# Mutating a minibinder against an NTF2 family protein

The surface covered by this binder is a stretch of β-sheet with neighbouring loops and a helix, mixing nonpolar side chains with histidines and charged residues. It belongs to the target, a nuclear transport factor 2 (NTF2) family protein from Microbispora rosea.

Target sequence: MTTDNGSTDNGSIVRQALAALIATGDVDALASSLSDDFVHHRPDGTRTKADWLADVRAALVPLAGMQVEIRHLLADGDHVMMHSRRRLPGAGPEIAVVDIWRLDDGLIAEAWEIIEPVAEATGHLTWWEPAREGGLG

Starting binder, with 73 residues and two helices: MRRFTRRDLERFLIYVRNKAPYYRLGKRFLERVLRKSPPSSEAGRMARAILRVFEEAFDRYRREYEEFRRRQQ

In silico complex, binder last:
Amino acid sequence: MTTDNGSTDNGSIVRQALAALIATGDVDALASSLSDDFVHHRPDGTRTKADWLADVRAALVPLAGMQVEIRHLLADGDHVMMHSRRRLPGAGPEIAVVDIWRLDDGLIAEAWEIIEPVAEATGHLTWWEPAREGGLG
Amino acid sequence: MRRFTRRDLERFLIYVRNKAPYYRLGKRFLERVLRKSPPSSEAGRMARAILRVFEEAFDRYRREYEEFRRRQQ
């Protein structure tokens, strides 16, 4: 295992990348944390690095004002798991999100995202496809 | 406000069904942490807390899906 011999703290890498995005919408800083072959998985599909970053950038407007609370962040080996709660004013109750990140040589190489509604299914659609919800609705 | 359509519901239900591999991936990770950690350690407590999130969310989805199916009959 290489985490003790010059590896960066994988949990800190993930936390810093997300903090920059959440605080300032800095998609370029997020992109710098990803490997060139990064892929992002959701149960409904997989996106390349370029496609995922385009989706993130497109989501900045409809998700403006989103509040994120990281409840648990656990790093072990080359994986990091994060449980967060996210709230968007006017979009119903909060959601739970679990992200699993795999890192390679200090860069985020692969991610799996699970969005868990804490309410009825219809309240979930805003988080599912925010660009299709008509923006600031 | 966007209307919730039958197609949206079908896509959402497929999403719920497709979560099982992700729960298995996450569960394997958490179980590995639990095997390596003393029972009272912070890592062990955190791993168990996240496992409860998975279990509660999965059970909620299953109940909502079963209710939806029952209402269609």

All structures and outcomes here were predicted, not measured, so real binding may differ. Each step mutated the parent sequence, meaning the best design up to that point, and was compared with it.

## Step 1: arginine in place of Lys19 and of Phe54

The double-arginine variant was predicted to lose much of its affinity, and had no reliable pose. Binder Lys19 had formed a salt bridge with target Glu116, while Phe54 lay against target Met81 and Val98. Burying a charge on that nonpolar patch may have been costly, though neither mutation was tested alone.

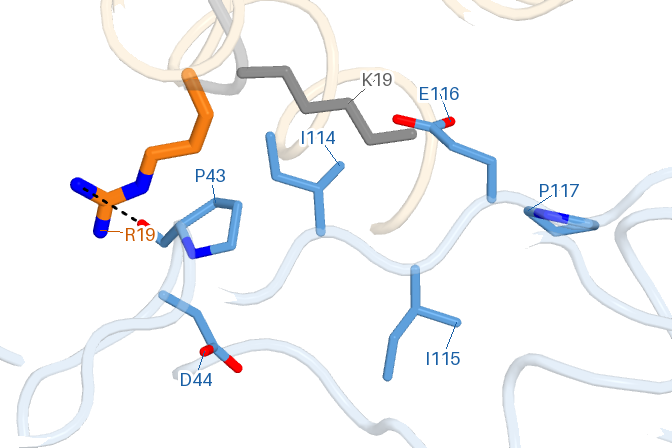
Arginine (orange) in place of Lys19 (gray), with target residues (blue) including Pro43, Ile114 and Glu116. Here and below, any dashes link polar atoms that lie close in one sampled model; the description keeps to bonds found in a majority of the models.

## Step 2: alanine in place of Met46

The model suggested that alanine here left affinity higher than before. Methionine, on the second helix, had touched target His72, Leu73 and Leu74; alanine kept His72 and Leu74. Binder Ile50 gained target His83, while Val33 lost target Leu74. The smaller side chain perhaps let the helix settle better against the sheet. Ala46 was carried forward.

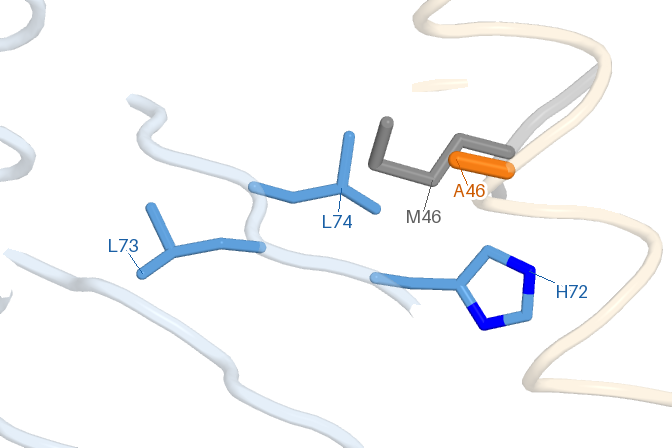
Alanine in place of Met46, with target His72, Leu73 and Leu74.

## Step 3: isoleucine in place of Phe4, tyrosine in place of Leu30

With these mutations, the binder was expected to grip far worse, and it could not be placed with confidence. Binder Phe4 had rested on target Thr122 and Leu125, and Leu30 on target Met81. Tyrosine may have been too bulky there, although losing the Phe4 ring could also have mattered.

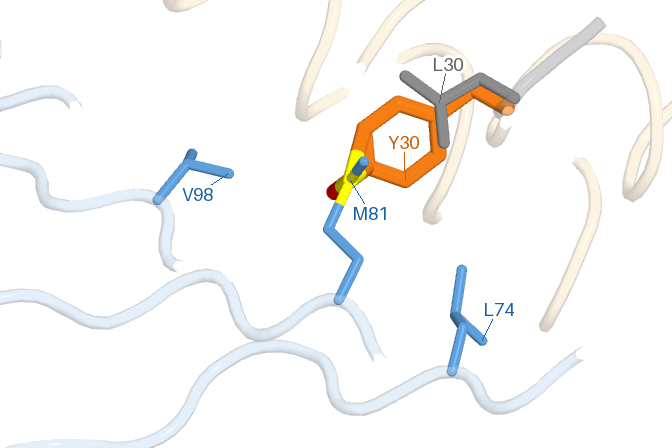
Tyrosine in place of Leu30, with target Leu74, Met81 and Val98.

## Step 4: glycine in place of Ala43, proline in place of Ala49

This variant's computed affinity fell sharply, and no dependable pose emerged. The two alanines had sat beside target Leu74 and His72, respectively. Glycine loosens helices and proline interrupts their backbone hydrogen bonds, so the second helix may have been destabilized.

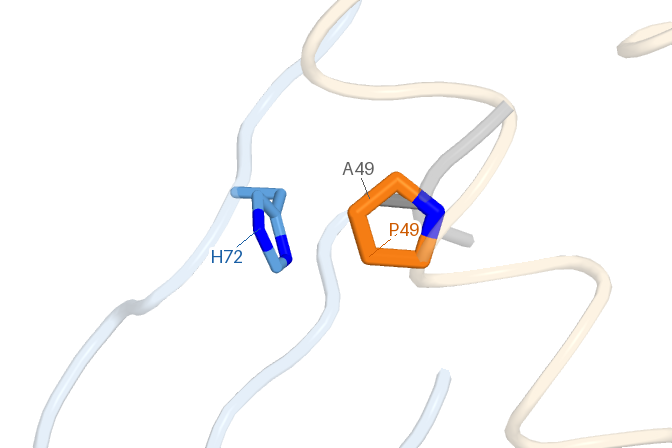
Proline in place of Ala49, with target His72.

## Step 5: leucine in place of Arg2, valine in place of Leu25

The model indicated that this pair lowered affinity. The salt bridge from binder Arg2 to target Glu129 disappeared. Binder Leu25 had nestled against target Ile100 and Trp112, whereas the shorter valine only grazed Ile100. Either loss could explain the decline.

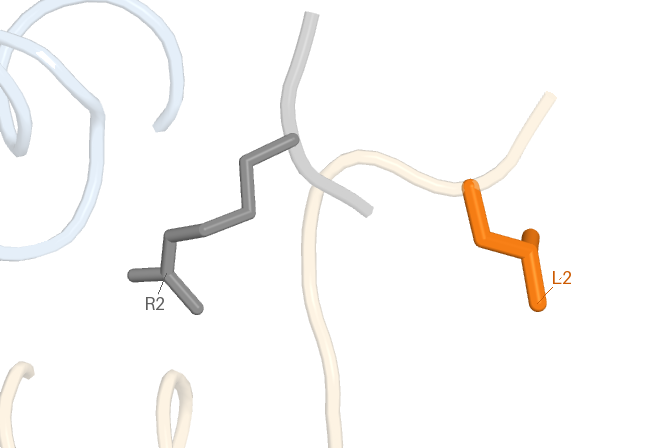
Leucine in place of Arg2, with the old binder laid onto the new pose.

## Step 6: tryptophan in place of Leu30

With tryptophan, the modelled grip was far worse, and the pose became uncertain. Leucine had fitted against target Met81. This single mutation, consistent with the tyrosine in step 3, suggested that the site lacked room for a large aromatic ring.

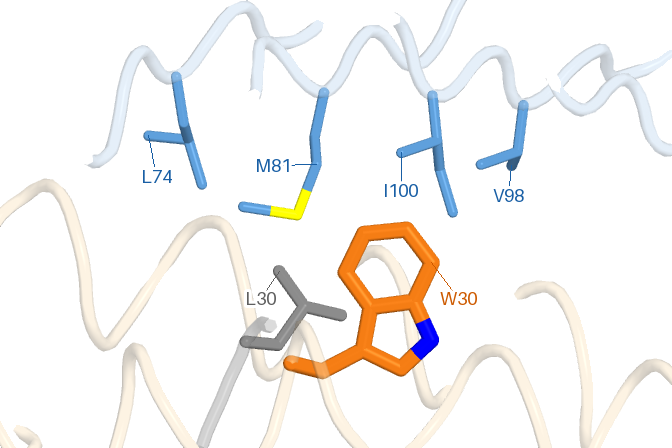
Tryptophan in place of Leu30, with target Leu74, Met81, Val98 and Ile100.

## Step 7: proline in place of Arg2, glutamate in place of Arg60

This variant was predicted to lose affinity. Binder Arg2 had paired with target Glu129, while Arg60 had touched target Val118 and hydrogen-bonded to the Pro117 backbone. Neither replacement held a steady contact, and a new salt bridge from binder Asp8 to target Arg132 apparently did not compensate.

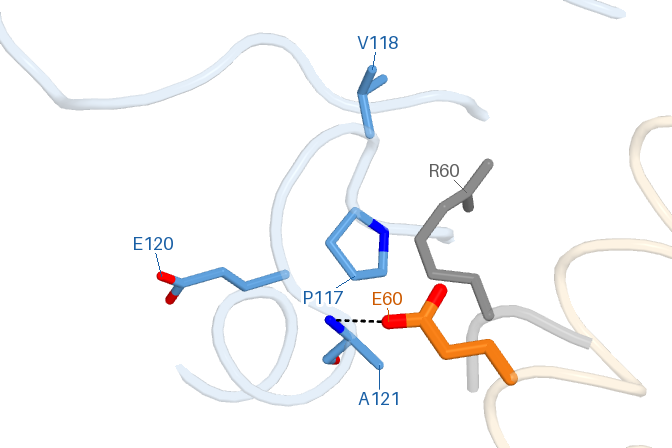
Glutamate in place of Arg60, with target Pro117, Val118 and Glu120.

## Step 8: phenylalanine in place of Asn18 and of Ile50

In the model, the two phenylalanines left affinity far lower. Binder position 18 still touched target Pro43 but lost its hydrogen bond to that backbone. Phe50 kept isoleucine's contacts with target His72, Met81 and His83, and added Met82 and Val98. The pose shifted, however, and binder Phe4 and Asp8 left target Leu125, so the added bulk may have displaced the binder.

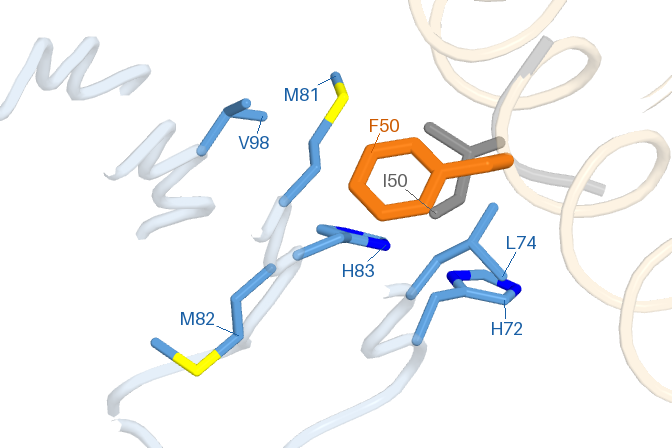
Phenylalanine in place of Ile50, with target His72, Met81, His83 and Val98.

## Step 9: glutamine in place of Tyr22, tyrosine in place of Phe29

With this pair, the binder was expected to hold the target less tightly. Glutamine stayed against target Arg42, Pro43, Trp112 and Ile114, but lost His41 and a hydrogen bond to the Arg42 backbone. Binder Tyr29 gained hydrogen bonds to the backbone of target Asp76 and His79 while losing Leu74 and Ala75. Both mutations added polarity where nonpolar packing may have been worth more.

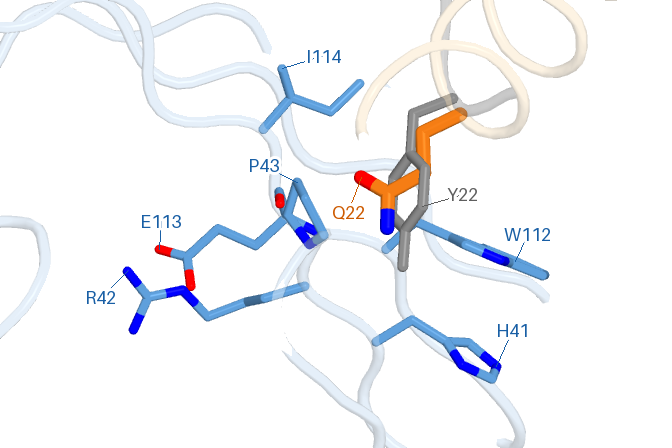
Glutamine in place of Tyr22, with target Arg42, Pro43, Trp112 and Ile114.

## Step 10: aspartate in place of Leu25

The aspartate variant was predicted to lose a great deal of affinity. Leucine's packing against target Ile100 and Trp112 vanished, and binder Asp8 parted from target Leu125. A short, charged side chain was probably a poor match for the greasy patch that leucine had covered.

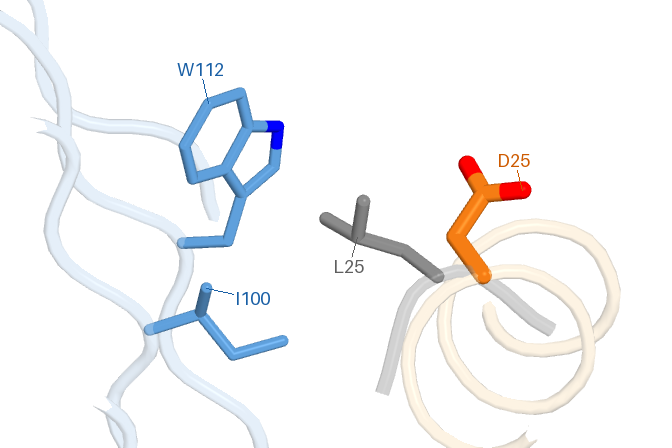
Aspartate in place of Leu25, with target Ile100 and Trp112.

## Step 11: histidine in place of Ala46

The model suggested that histidine left affinity lower than before. It retained alanine's contact with target His72 but not Leu74. Alanine had now outperformed both methionine and histidine, pointing to a preference for a small side chain.

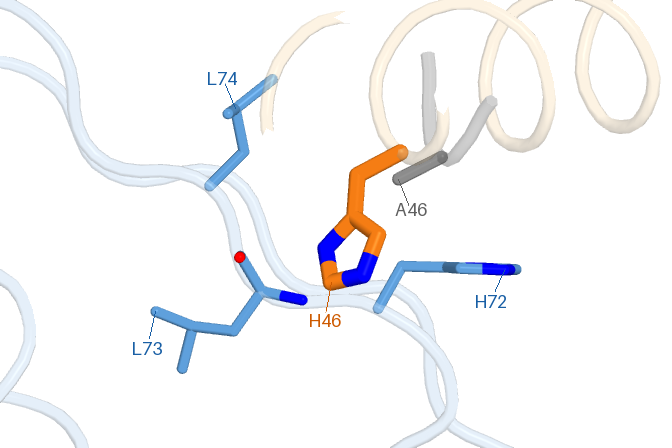
Histidine in place of Ala46, with target His72, Leu73 and Leu74.

## Step 12: leucine in place of Tyr22, glycine in place of Ala57

With these mutations, the predicted grip improved. Leucine gave up target His41 and tyrosine's hydrogen bond, but kept target Arg42, Pro43, Trp112 and Ile114. Glutamine had reached the same residues, so leucine's nonpolar character may have helped, though neither was tested alone. Binder Gly57 only brushed target Glu116, where alanine had packed, and Arg60 now leaned on target Pro117. Both mutations entered the parent sequence.

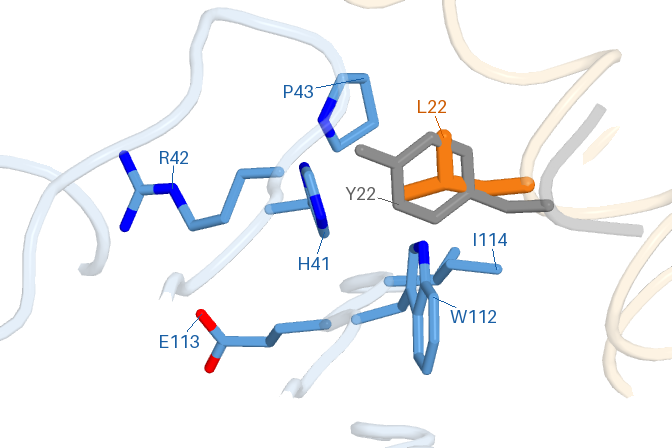
Leucine in place of Tyr22, with target Arg42, Pro43, Trp112 and Ile114.

## Step 13: asparagine in place of Ile50, tryptophan in place of Val53

This variant was computed to lose affinity. Asparagine traded packing against target His72, Met81, His83 and Val98 for hydrogen bonds to the histidines. Tryptophan added target Ala96 and Val98 to valine's His83 and Glu116, but binder Tyr15, Arg60 and Glu64 lost packing elsewhere. The new contacts seemingly did not repay those surrendered.

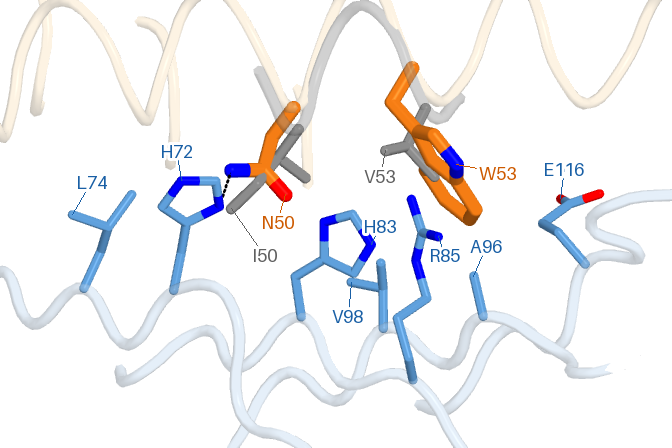
Asparagine in place of Ile50 and tryptophan in place of Val53, with target His72, His83, Ala96 and Val98.

## Step 14: aspartate in place of Ser40, leucine in place of Glu64

According to the model, this pair raised affinity. Binder position 40, in a loop, made no lasting target contact before or after. Leucine lost glutamate's hydrogen bond to the target Ala121 backbone but lay against both Ala121 and Thr122. That nonpolar contact may have helped, although an indirect effect of aspartate remained possible. Both mutations were kept.

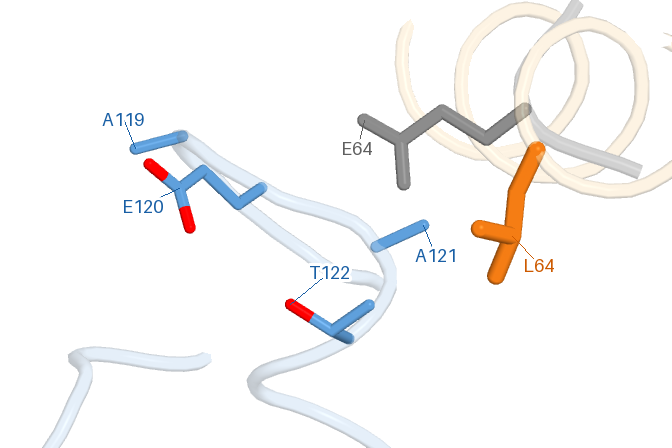
Leucine in place of Glu64, with target Ala121 and Thr122.

## Step 15: phenylalanine in place of Arg2, proline in place of Ala49

With these mutations, the binder was expected to grip far more weakly. Phenylalanine forfeited the salt bridge to target Glu129 and found no stable partner. Proline pressed on target His72, which alanine had only skimmed, but may have distorted the helix, as suspected in step 4.

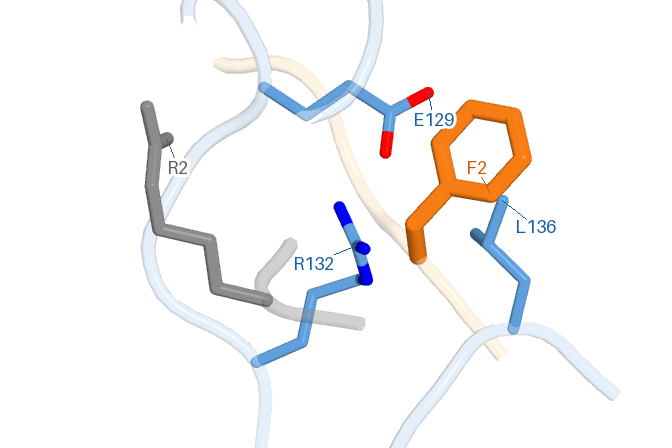
Phenylalanine in place of Arg2, with target Glu129 and Arg132 and the old binder laid onto the new pose.

## Step 16: phenylalanine in place of Ala43, arginine in place of Gly57

This variant suffered a large loss of predicted affinity and yielded no trustworthy pose. Binder Ala43 had lightly touched target Leu74, and Gly57 target Glu116 and Pro117. Either of the much larger replacements could have crowded the interface.

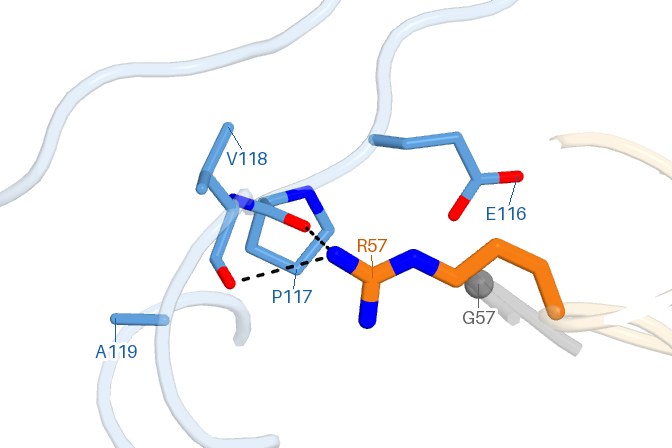
Arginine in place of Gly57, with target Glu116, Pro117 and Val118.

## Step 17: valine in place of Tyr23, proline in place of Glu42

The model suggested that this pair left affinity higher. Valine kept target Ile114 but gave up tyrosine's packing and hydrogen bond with target Glu116, while binder Lys19 gained packing against both. Binder position 42 had no steady target contact in either form; it lay near the start of the second helix, where proline is often tolerated. The contacts did not settle which mutation helped, and both were retained.

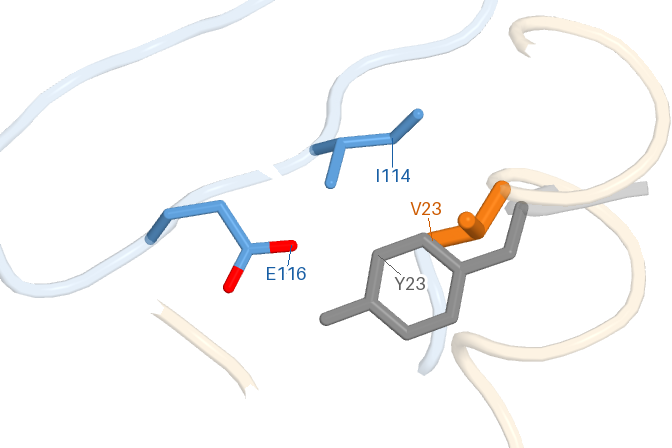
Valine in place of Tyr23, with target Ile114 and Glu116.

## What this target wants from a binder

The best design combined Leu22, Val23, Asp40, Pro42, Ala46, Gly57 and Leu64. It was predicted to bind far better than the starting binder, with a confidently modelled interface.

Final sequence: MRRFTRRDLERFLIYVRNKAPLVRLGKRFLERVLRKSPPDSPAGRAARAILRVFEEGFDRYRRLYEEFRRRQQ

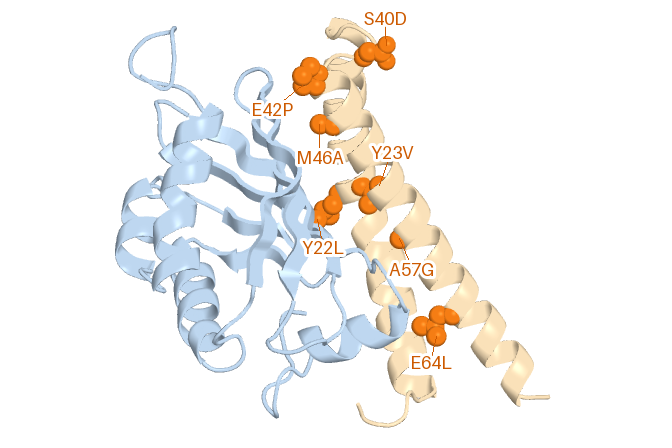
The final complex, with the target pale blue, the binder pale orange and side chains that differ from the start as orange spheres.

The predictions favored a nonpolar core of moderate bulk. On the binder's first helix, Leu22, Val23 and Leu25 together covered target Ile100, Trp112 and Ile114, while Phe29 and Leu30 met target Met81. On the second, Ile50 and Phe54 covered the sheet around target Val98, and Leu64 reached the target's helix. Single mutations gave the clearest evidence, supporting leucine at binder positions 25 and 30 and a small residue at 46.

Around that core, the favored design kept binder Phe4, Phe12 and Tyr15 against the target's helix. It also retained salt bridges from Arg2 to target Glu129, Lys19 to target Glu116, and Arg32 and Lys36 to target Asp76, plus hydrogen bonds from Asn18 and Arg60 to the target backbone.

The predictions disfavored an acidic residue at binder position 25, a large ring at 30 and bulk at 46. Less certainly, because these mutations came in pairs, they argued against removing Arg2, proline at 49, polar or aromatic replacements for Ile50, and arginine at 54 or 57.